Nanobody designs against a bAvd-like domain-containing protein

Target, the bAvd-like domain-containing protein from the Parcubacteria group: MAHKVCEFYKKIYLISPKIPKKDRFGIYLKIENICLEIINLVITASLETKNNKLPILNSARIKIEVLKRLIRIAYELNIIGKKYIILESDLQEISKMANGWIKYLR

Starting nanobody, numbered sequentially rather than by an antibody scheme: QVQLQESGGGLVEAGGSLRLSCLGSGLTSKIFIMGWFRQAPGKEREFVASIIMSTGNTNYADSVKGRFTISRDNAKNTVYLQMSSLKPEDTAVYYCAGIDPSGTLVWGQGTQVTVSS

Every structure and outcome here reflects how a predictive model sees the interface, and none is a laboratory measurement.

Design 1. The nanobody takes leucine in place of Ile33 and proline in place of Gly35, both in CDR1. Predicted binding is much weaker than for the starting design, which remains the reference. There, Ile33 rests against the target's Tyr75 and Ile85, and Gly35 just grazes Ile85. The variant cannot be placed reliably. Proline may distort the backbone, but its effect cannot be separated from the leucine's.

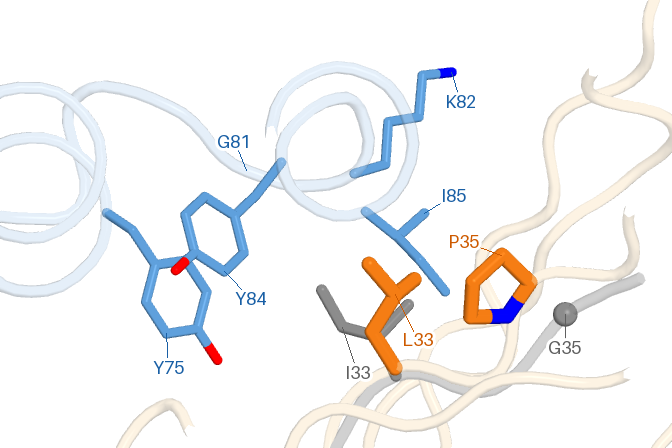
Leu33 and Pro35 (orange) overlaid on the reference pose, with the old residues in gray and target Tyr75, Tyr84 and Ile85 in blue. These views use one predicted model apiece and draw its polar contacts as dashes; the description keeps to bonds found in a majority of the models.

Design 2. Leucine in place of Ile99, in CDR3, is expected to hurt. Ile99 sits against a hydrophobic patch formed by target Tyr75, Tyr84 and Ile85, whereas the leucine variant has no dependable pose. The two side chains are equal in size and differ in branching, so shape probably matters here. Ile99 stays.

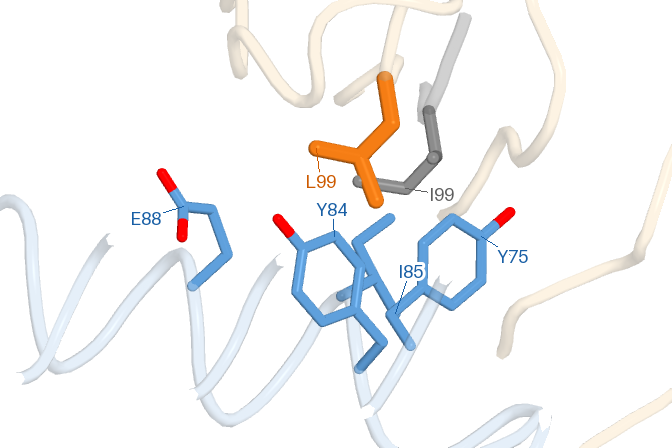
Leucine in place of Ile99, with target Tyr75, Tyr84, Ile85 and Glu88.

Design 3. With isoleucine in place of Thr104 and phenylalanine in place of Leu105, both in CDR3, predicted binding is weaker. Thr104 has no consistent partner, but Leu105 lies along a target helix at Ile85, Glu88, Ser89 and Gln92. A rigid ring may fit that surface less well, although the new pose is too uncertain to show it. Neither replacement is kept.

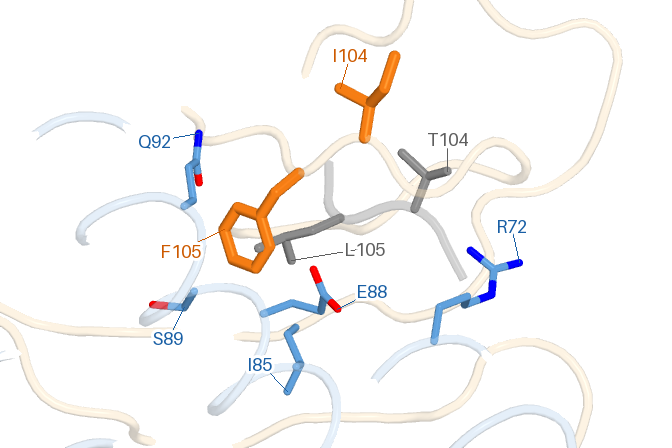
Replacements Ile104 and Phe105, with target Ile85, Glu88, Ser89 and Gln92.

Design 4. Histidine in place of Gly103, in CDR3, is expected to help. Glycine offers only a backbone hydrogen bond to target Tyr84. Histidine also hydrogen-bonds to that tyrosine, and settles against target Arg72, Tyr75 and Glu76. Its polar, aromatic ring plausibly suits this mix of charged and aromatic neighbors, covering surface that glycine cannot reach. This design becomes the reference.

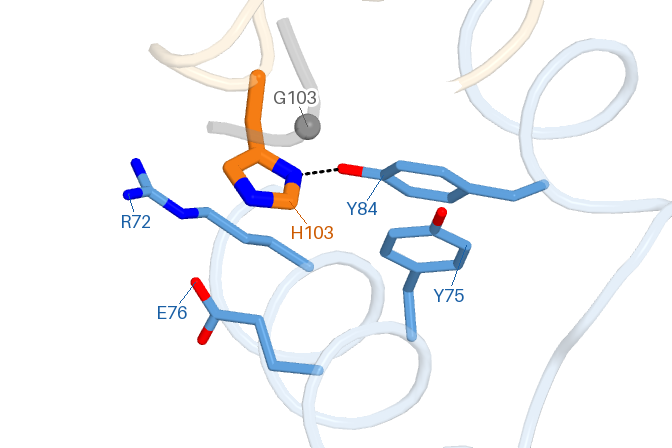
Histidine in place of Gly103, with target Arg72, Tyr75, Glu76 and Tyr84.

Design 5. Histidine in place of Gly35 and phenylalanine in place of Ile99 make predicted binding far weaker. In the reference, Gly35 brushes target Ile85, while Ile99 meets Tyr84, Ile85 and Glu88. No trustworthy arrangement emerges for the variant, perhaps because the added rings crowd the space that Ile85 occupies. Both are dropped.

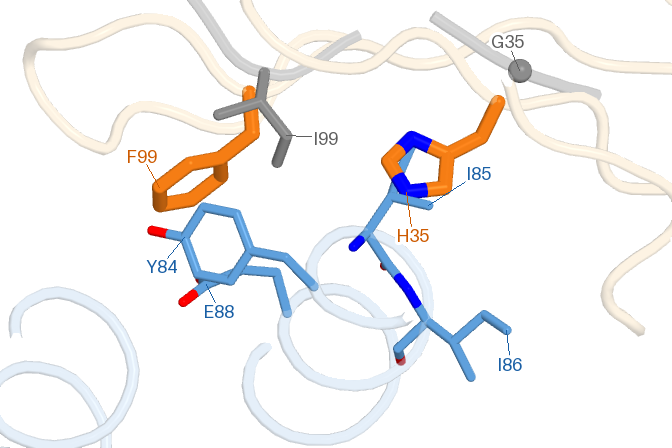
His35 and Phe99 overlaid on the reference pose, with target Tyr84, Ile85, Ile86 and Glu88.

Design 6. Aspartate in place of Ser50, in CDR2, is expected to hurt badly. Serine makes only glancing contact with target Lys82 and Ile85, and the variant's placement is unresolved. The nearby lysine might seem a natural partner for an acid, but burying a charge beside Ile85 may cost more than that attraction returns. Ser50 stays.

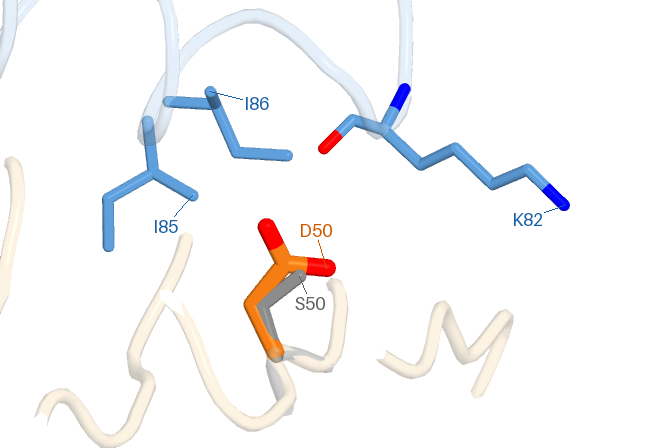
Asp50 overlaid on the reference pose, with target Lys82, Ile85 and Ile86.

Design 7. CDR1 takes glutamine in place of Ile33 and alanine in place of Met34, and predicted binding is stronger. Where isoleucine leans on target Tyr75, Tyr84 and Ile85, glutamine hydrogen-bonds to the backbone of target Gly81 and Ile85. Binder position 34 only skims Ile85, before and after. Elsewhere, His103 gains a backbone hydrogen bond to target Tyr84, and Ile99 loses contact with target Glu88. The glutamine amide, able to both donate and accept hydrogen bonds, is a plausible contributor, but neither replacement is tested alone. Both enter the reference.

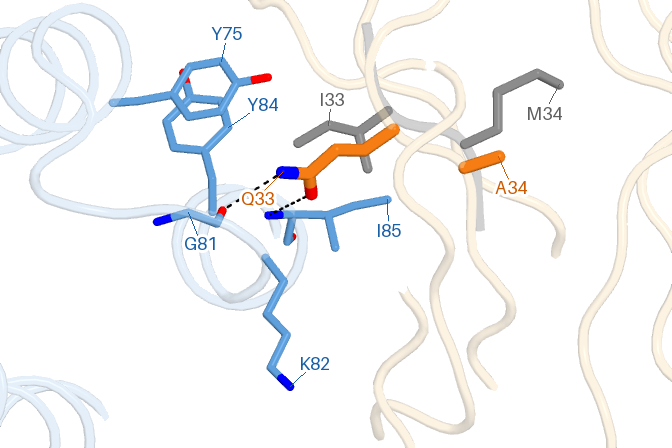
Replacements Gln33 and Ala34, with target Tyr75, Gly81, Tyr84 and Ile85.

Design 8. With valine in place of Ile52 in CDR2 and glutamine in place of Ile99, predicted binding is much weaker. Valine still meets target Lys82. Gln99 touches target Tyr75 and Tyr84 but gives up Ile85. Gln33 also loses its bond to the target backbone at Ile85, and Leu105 no longer rests on target Gln92. A polar side chain at position 99 may loosen the hydrophobic center, though the shorter valine could share the blame. The reference stands.

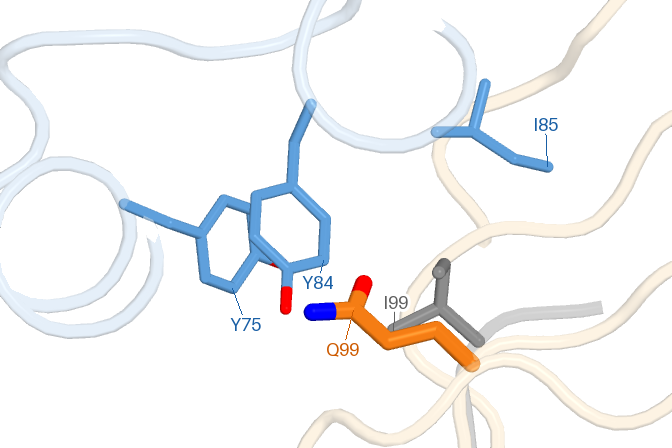
Glutamine in place of Ile99, with target Tyr75, Tyr84 and Ile85.

Design 9. Phenylalanine in place of Gly35 and tryptophan in place of Ile99 are expected to hurt severely. Both original residues border target Ile85, and the variant finds no convincing pose. As in design 5, excess bulk around that target residue is a reasonable inference. Neither replacement is carried forward.

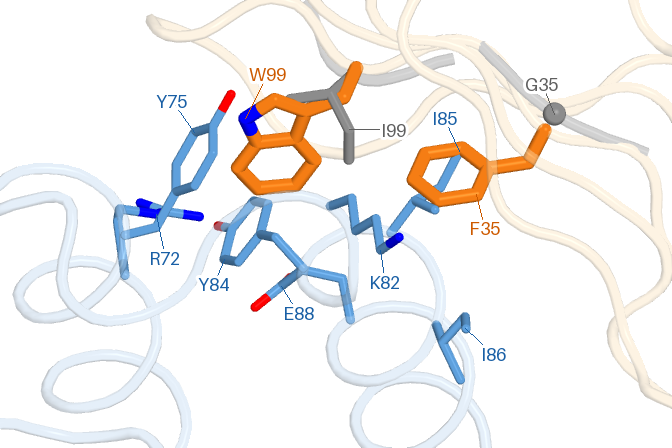
Phe35 and Trp99 overlaid on the reference pose, with target Tyr75, Tyr84, Ile85 and Glu88.

Design 10. Valine in place of Ile52, together with glutamine in place of Leu105, leaves predicted binding far weaker. Valine keeps contact with target Lys82. Gln105 hydrogen-bonds with target Ser89 and Gln92 but lacks leucine's packing against Ile85. Gln33, Thr58 and Ile99 pick up contacts, while His103 loses its backbone bond to target Tyr84 and framework Trp107 parts from target Ser89. The additions apparently fail to offset the losses, and the reference is unchanged.

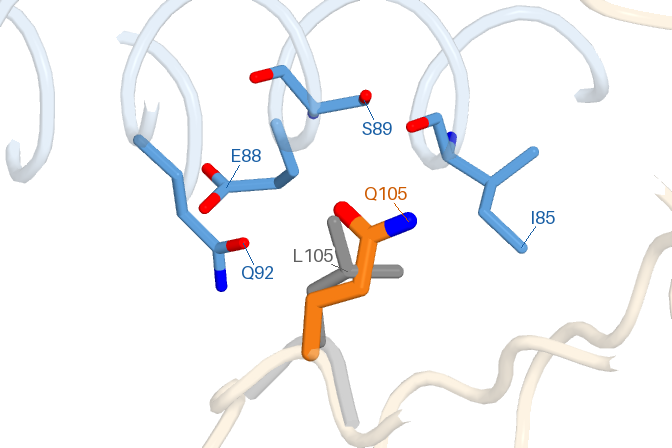
Glutamine in place of Leu105, with target Ile85, Glu88, Ser89 and Gln92.

Design 11. Leucine in place of Gly35 makes predicted binding much weaker. Glycine's light touch on target Ile85 gives way to a complex that cannot be modelled reliably. This replacement isolates position 35, and it agrees with the paired designs carrying proline, histidine or phenylalanine there. The site seems to lack room for a sizable side chain, so Gly35 stays.

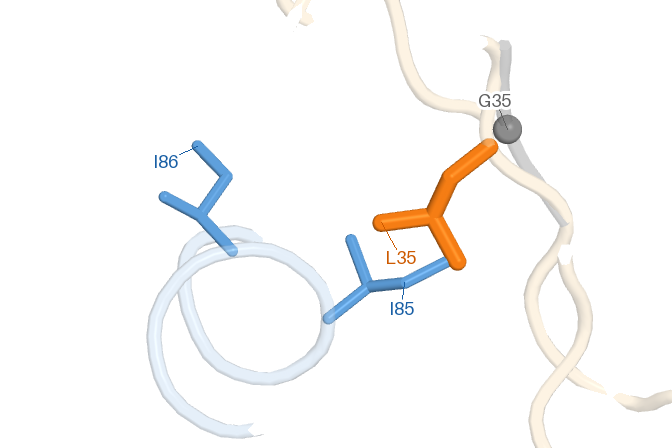
Leu35 overlaid on the reference pose, with target Ile85 and Ile86.

Design 12. Glutamine in place of Asn57 in CDR2 and tyrosine in place of His103 are expected to hurt. Position 57 loses its faint contact with target Lys82. His103 lies against target Arg72, Tyr75 and Glu76, with hydrogen bonds to Glu76 and Tyr84, but tyrosine lands on Val66, Arg69 and Leu70 instead. Leu105 also comes away from target Gln92. These changes suggest a shifted, less favorable pose, and both replacements are set aside.

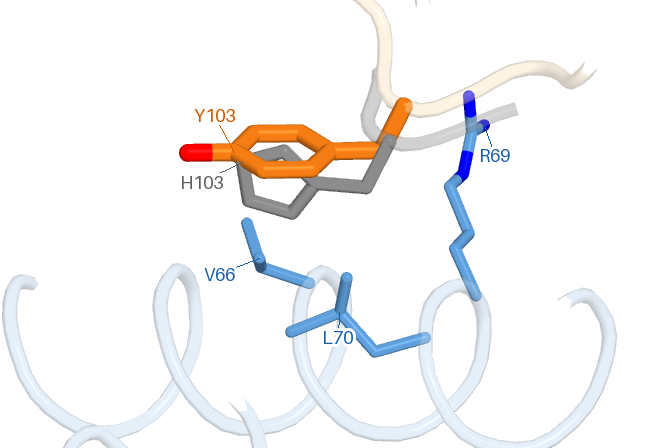
Tyrosine in place of His103, with the old binder overlaid on the new pose beside target Val66, Arg69 and Leu70.

Design 13. With glutamine in place of Leu105 as the only replacement, predicted binding is weaker. Glutamine still touches target Ile85, Glu88 and Ser89, and adds hydrogen bonds to the Ile85 backbone and Gln92. Such bonds may not repay the cost of removing water from an amide, so a nonpolar side chain seems better suited. The larger drop in design 10 suggests that Val52 carries a penalty too. Leu105 stays.

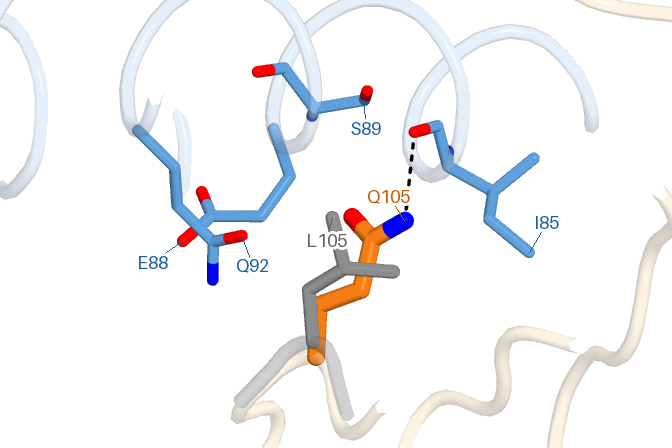
Gln105 and the original leucine beside target Ile85, Glu88, Ser89 and Gln92.

Design 14. Isoleucine in place of Gln33 and tyrosine in place of His103 are expected to hurt greatly. Isoleucine returns to target Tyr75, Tyr84 and Ile85, forfeiting glutamine's bonds to the target backbone. Tyrosine this time keeps histidine's neighbors but lacks the hydrogen bond to target Glu76. Lost polar interactions could explain the decline, though each position's share is unknown. The reference holds.

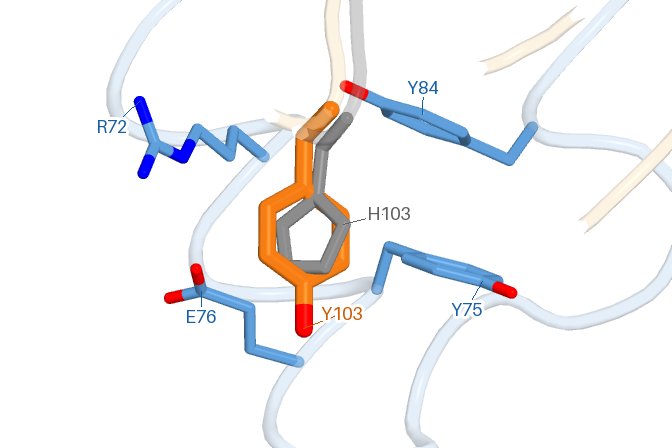
Tyrosine in place of His103, with target Arg72, Tyr75, Glu76 and Tyr84.

Design 15. With isoleucine in place of Phe32 in CDR1 and glutamate in place of Asn57, predicted binding is stronger. Marginal contacts become firmer, as Ile32 nestles against target Tyr75 and Glu57 lies along target Lys82. The opposite charges may help, although no salt bridge appears there. Ser50 gains a hydrogen bond to the target backbone at Lys82, Ile99 regains target Glu88, and His103 trades its contacts with target Glu76 for a hydrogen bond to Tyr84. Framework Glu44 loses its salt bridge to target Lys4. The credit cannot be divided, and both replacements enter the reference.

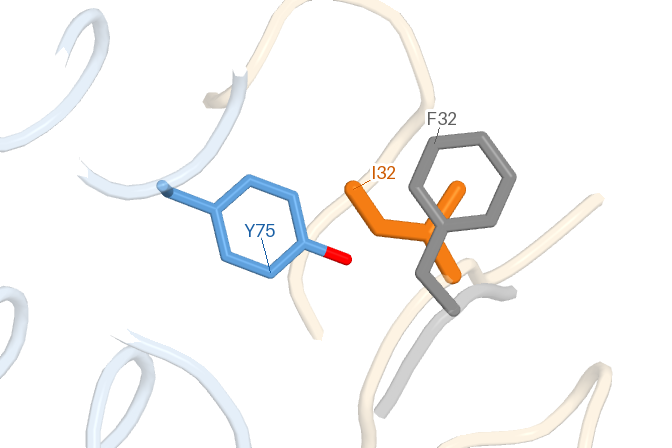
Isoleucine in place of Phe32, with target Tyr75.

Design 16. Aspartate in place of Ile52 and isoleucine in place of His103 give far weaker predicted binding. Despite its charge, Asp52 fails to keep contact with target Lys82. Ile103 still meets target Arg72, Tyr75 and Tyr84, but its side chain cannot hydrogen-bond. Gln33, Ser50 and Ile99 also lose interactions, and the return of the salt bridge between Glu44 and target Lys4 apparently cannot compensate. Both replacements are dropped.

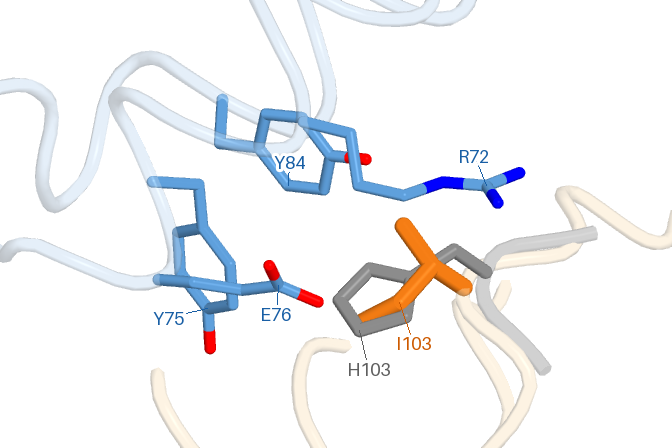
Isoleucine in place of His103, with target Arg72, Tyr75, Glu76 and Tyr84.

Design 17. Tyrosine in place of Gln33 and tryptophan in place of Ile52 are expected to hurt substantially. Both original residues lie against target Lys82, and Gln33 also bonds to the target backbone at Gly81 and Ile85. The variant has no credible pose, so crowding by the large rings is only a possible explanation. The reference is retained.

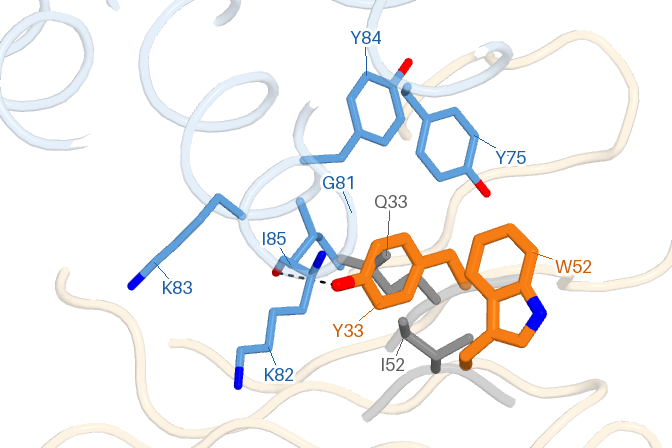
Replacements Tyr33 and Trp52, with target Gly81, Lys82, Tyr84 and Ile85.

The best overall is design 15, with much stronger predicted binding than the start. It carries the replacements Ile32, Gln33, Ala34, Glu57 and His103.

Final nanobody: QVQLQESGGGLVEAGGSLRLSCLGSGLTSKIIQAGWFRQAPGKEREFVASIIMSTGETNYADSVKGRFTISRDNAKNTVYLQMSSLKPEDTAVYYCAGIDPSHTLVWGQGTQVTVSS

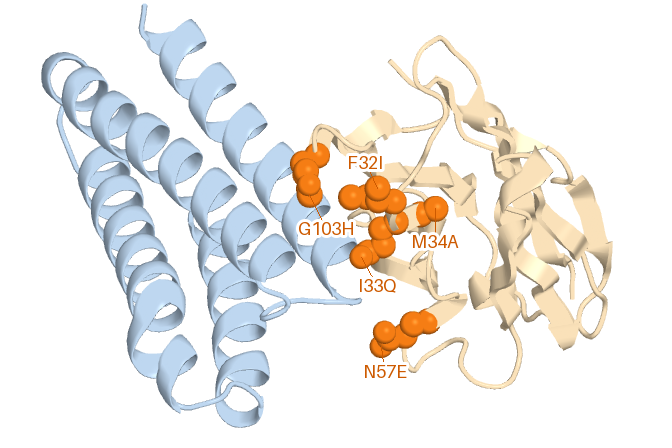
The final complex, with the target in pale blue, the nanobody in pale orange and side chains that differ from the start as orange spheres.

The predictions favor a binder that covers the target helix from Tyr84 to Gln92 with well-fitted hydrophobic side chains. On the nanobody, Ile99 and Leu105 both meet target Ile85 and fare better than the alternatives tried. Framework Phe37, Phe47 and Trp107 extend that surface, although they are never varied.

Around this center, the predictions favor polar groups with specific partners: glutamine at binder position 33 for the target backbone at Gly81 and Ile85, and histidine at 103 for target Arg72, Tyr75 and Tyr84. Target Lys82 is best served by the binder's Ser50, Ile52 and Glu57, and target Tyr75 also receives Ile32. Of the retained replacements, only His103 is tested alone, so the others are supported as pairs.

The predictions argue against bulk at binder position 35, aspartate at 50, leucine at 99 and glutamine at 105. Designs with aromatic rings at 99 or any replacement of Ile52 also fare poorly, though always alongside another change. An extra hydrogen bond or an opposite charge nearby is not enough by itself, and the favored designs add such features while preserving the hydrophobic fit around target Ile85.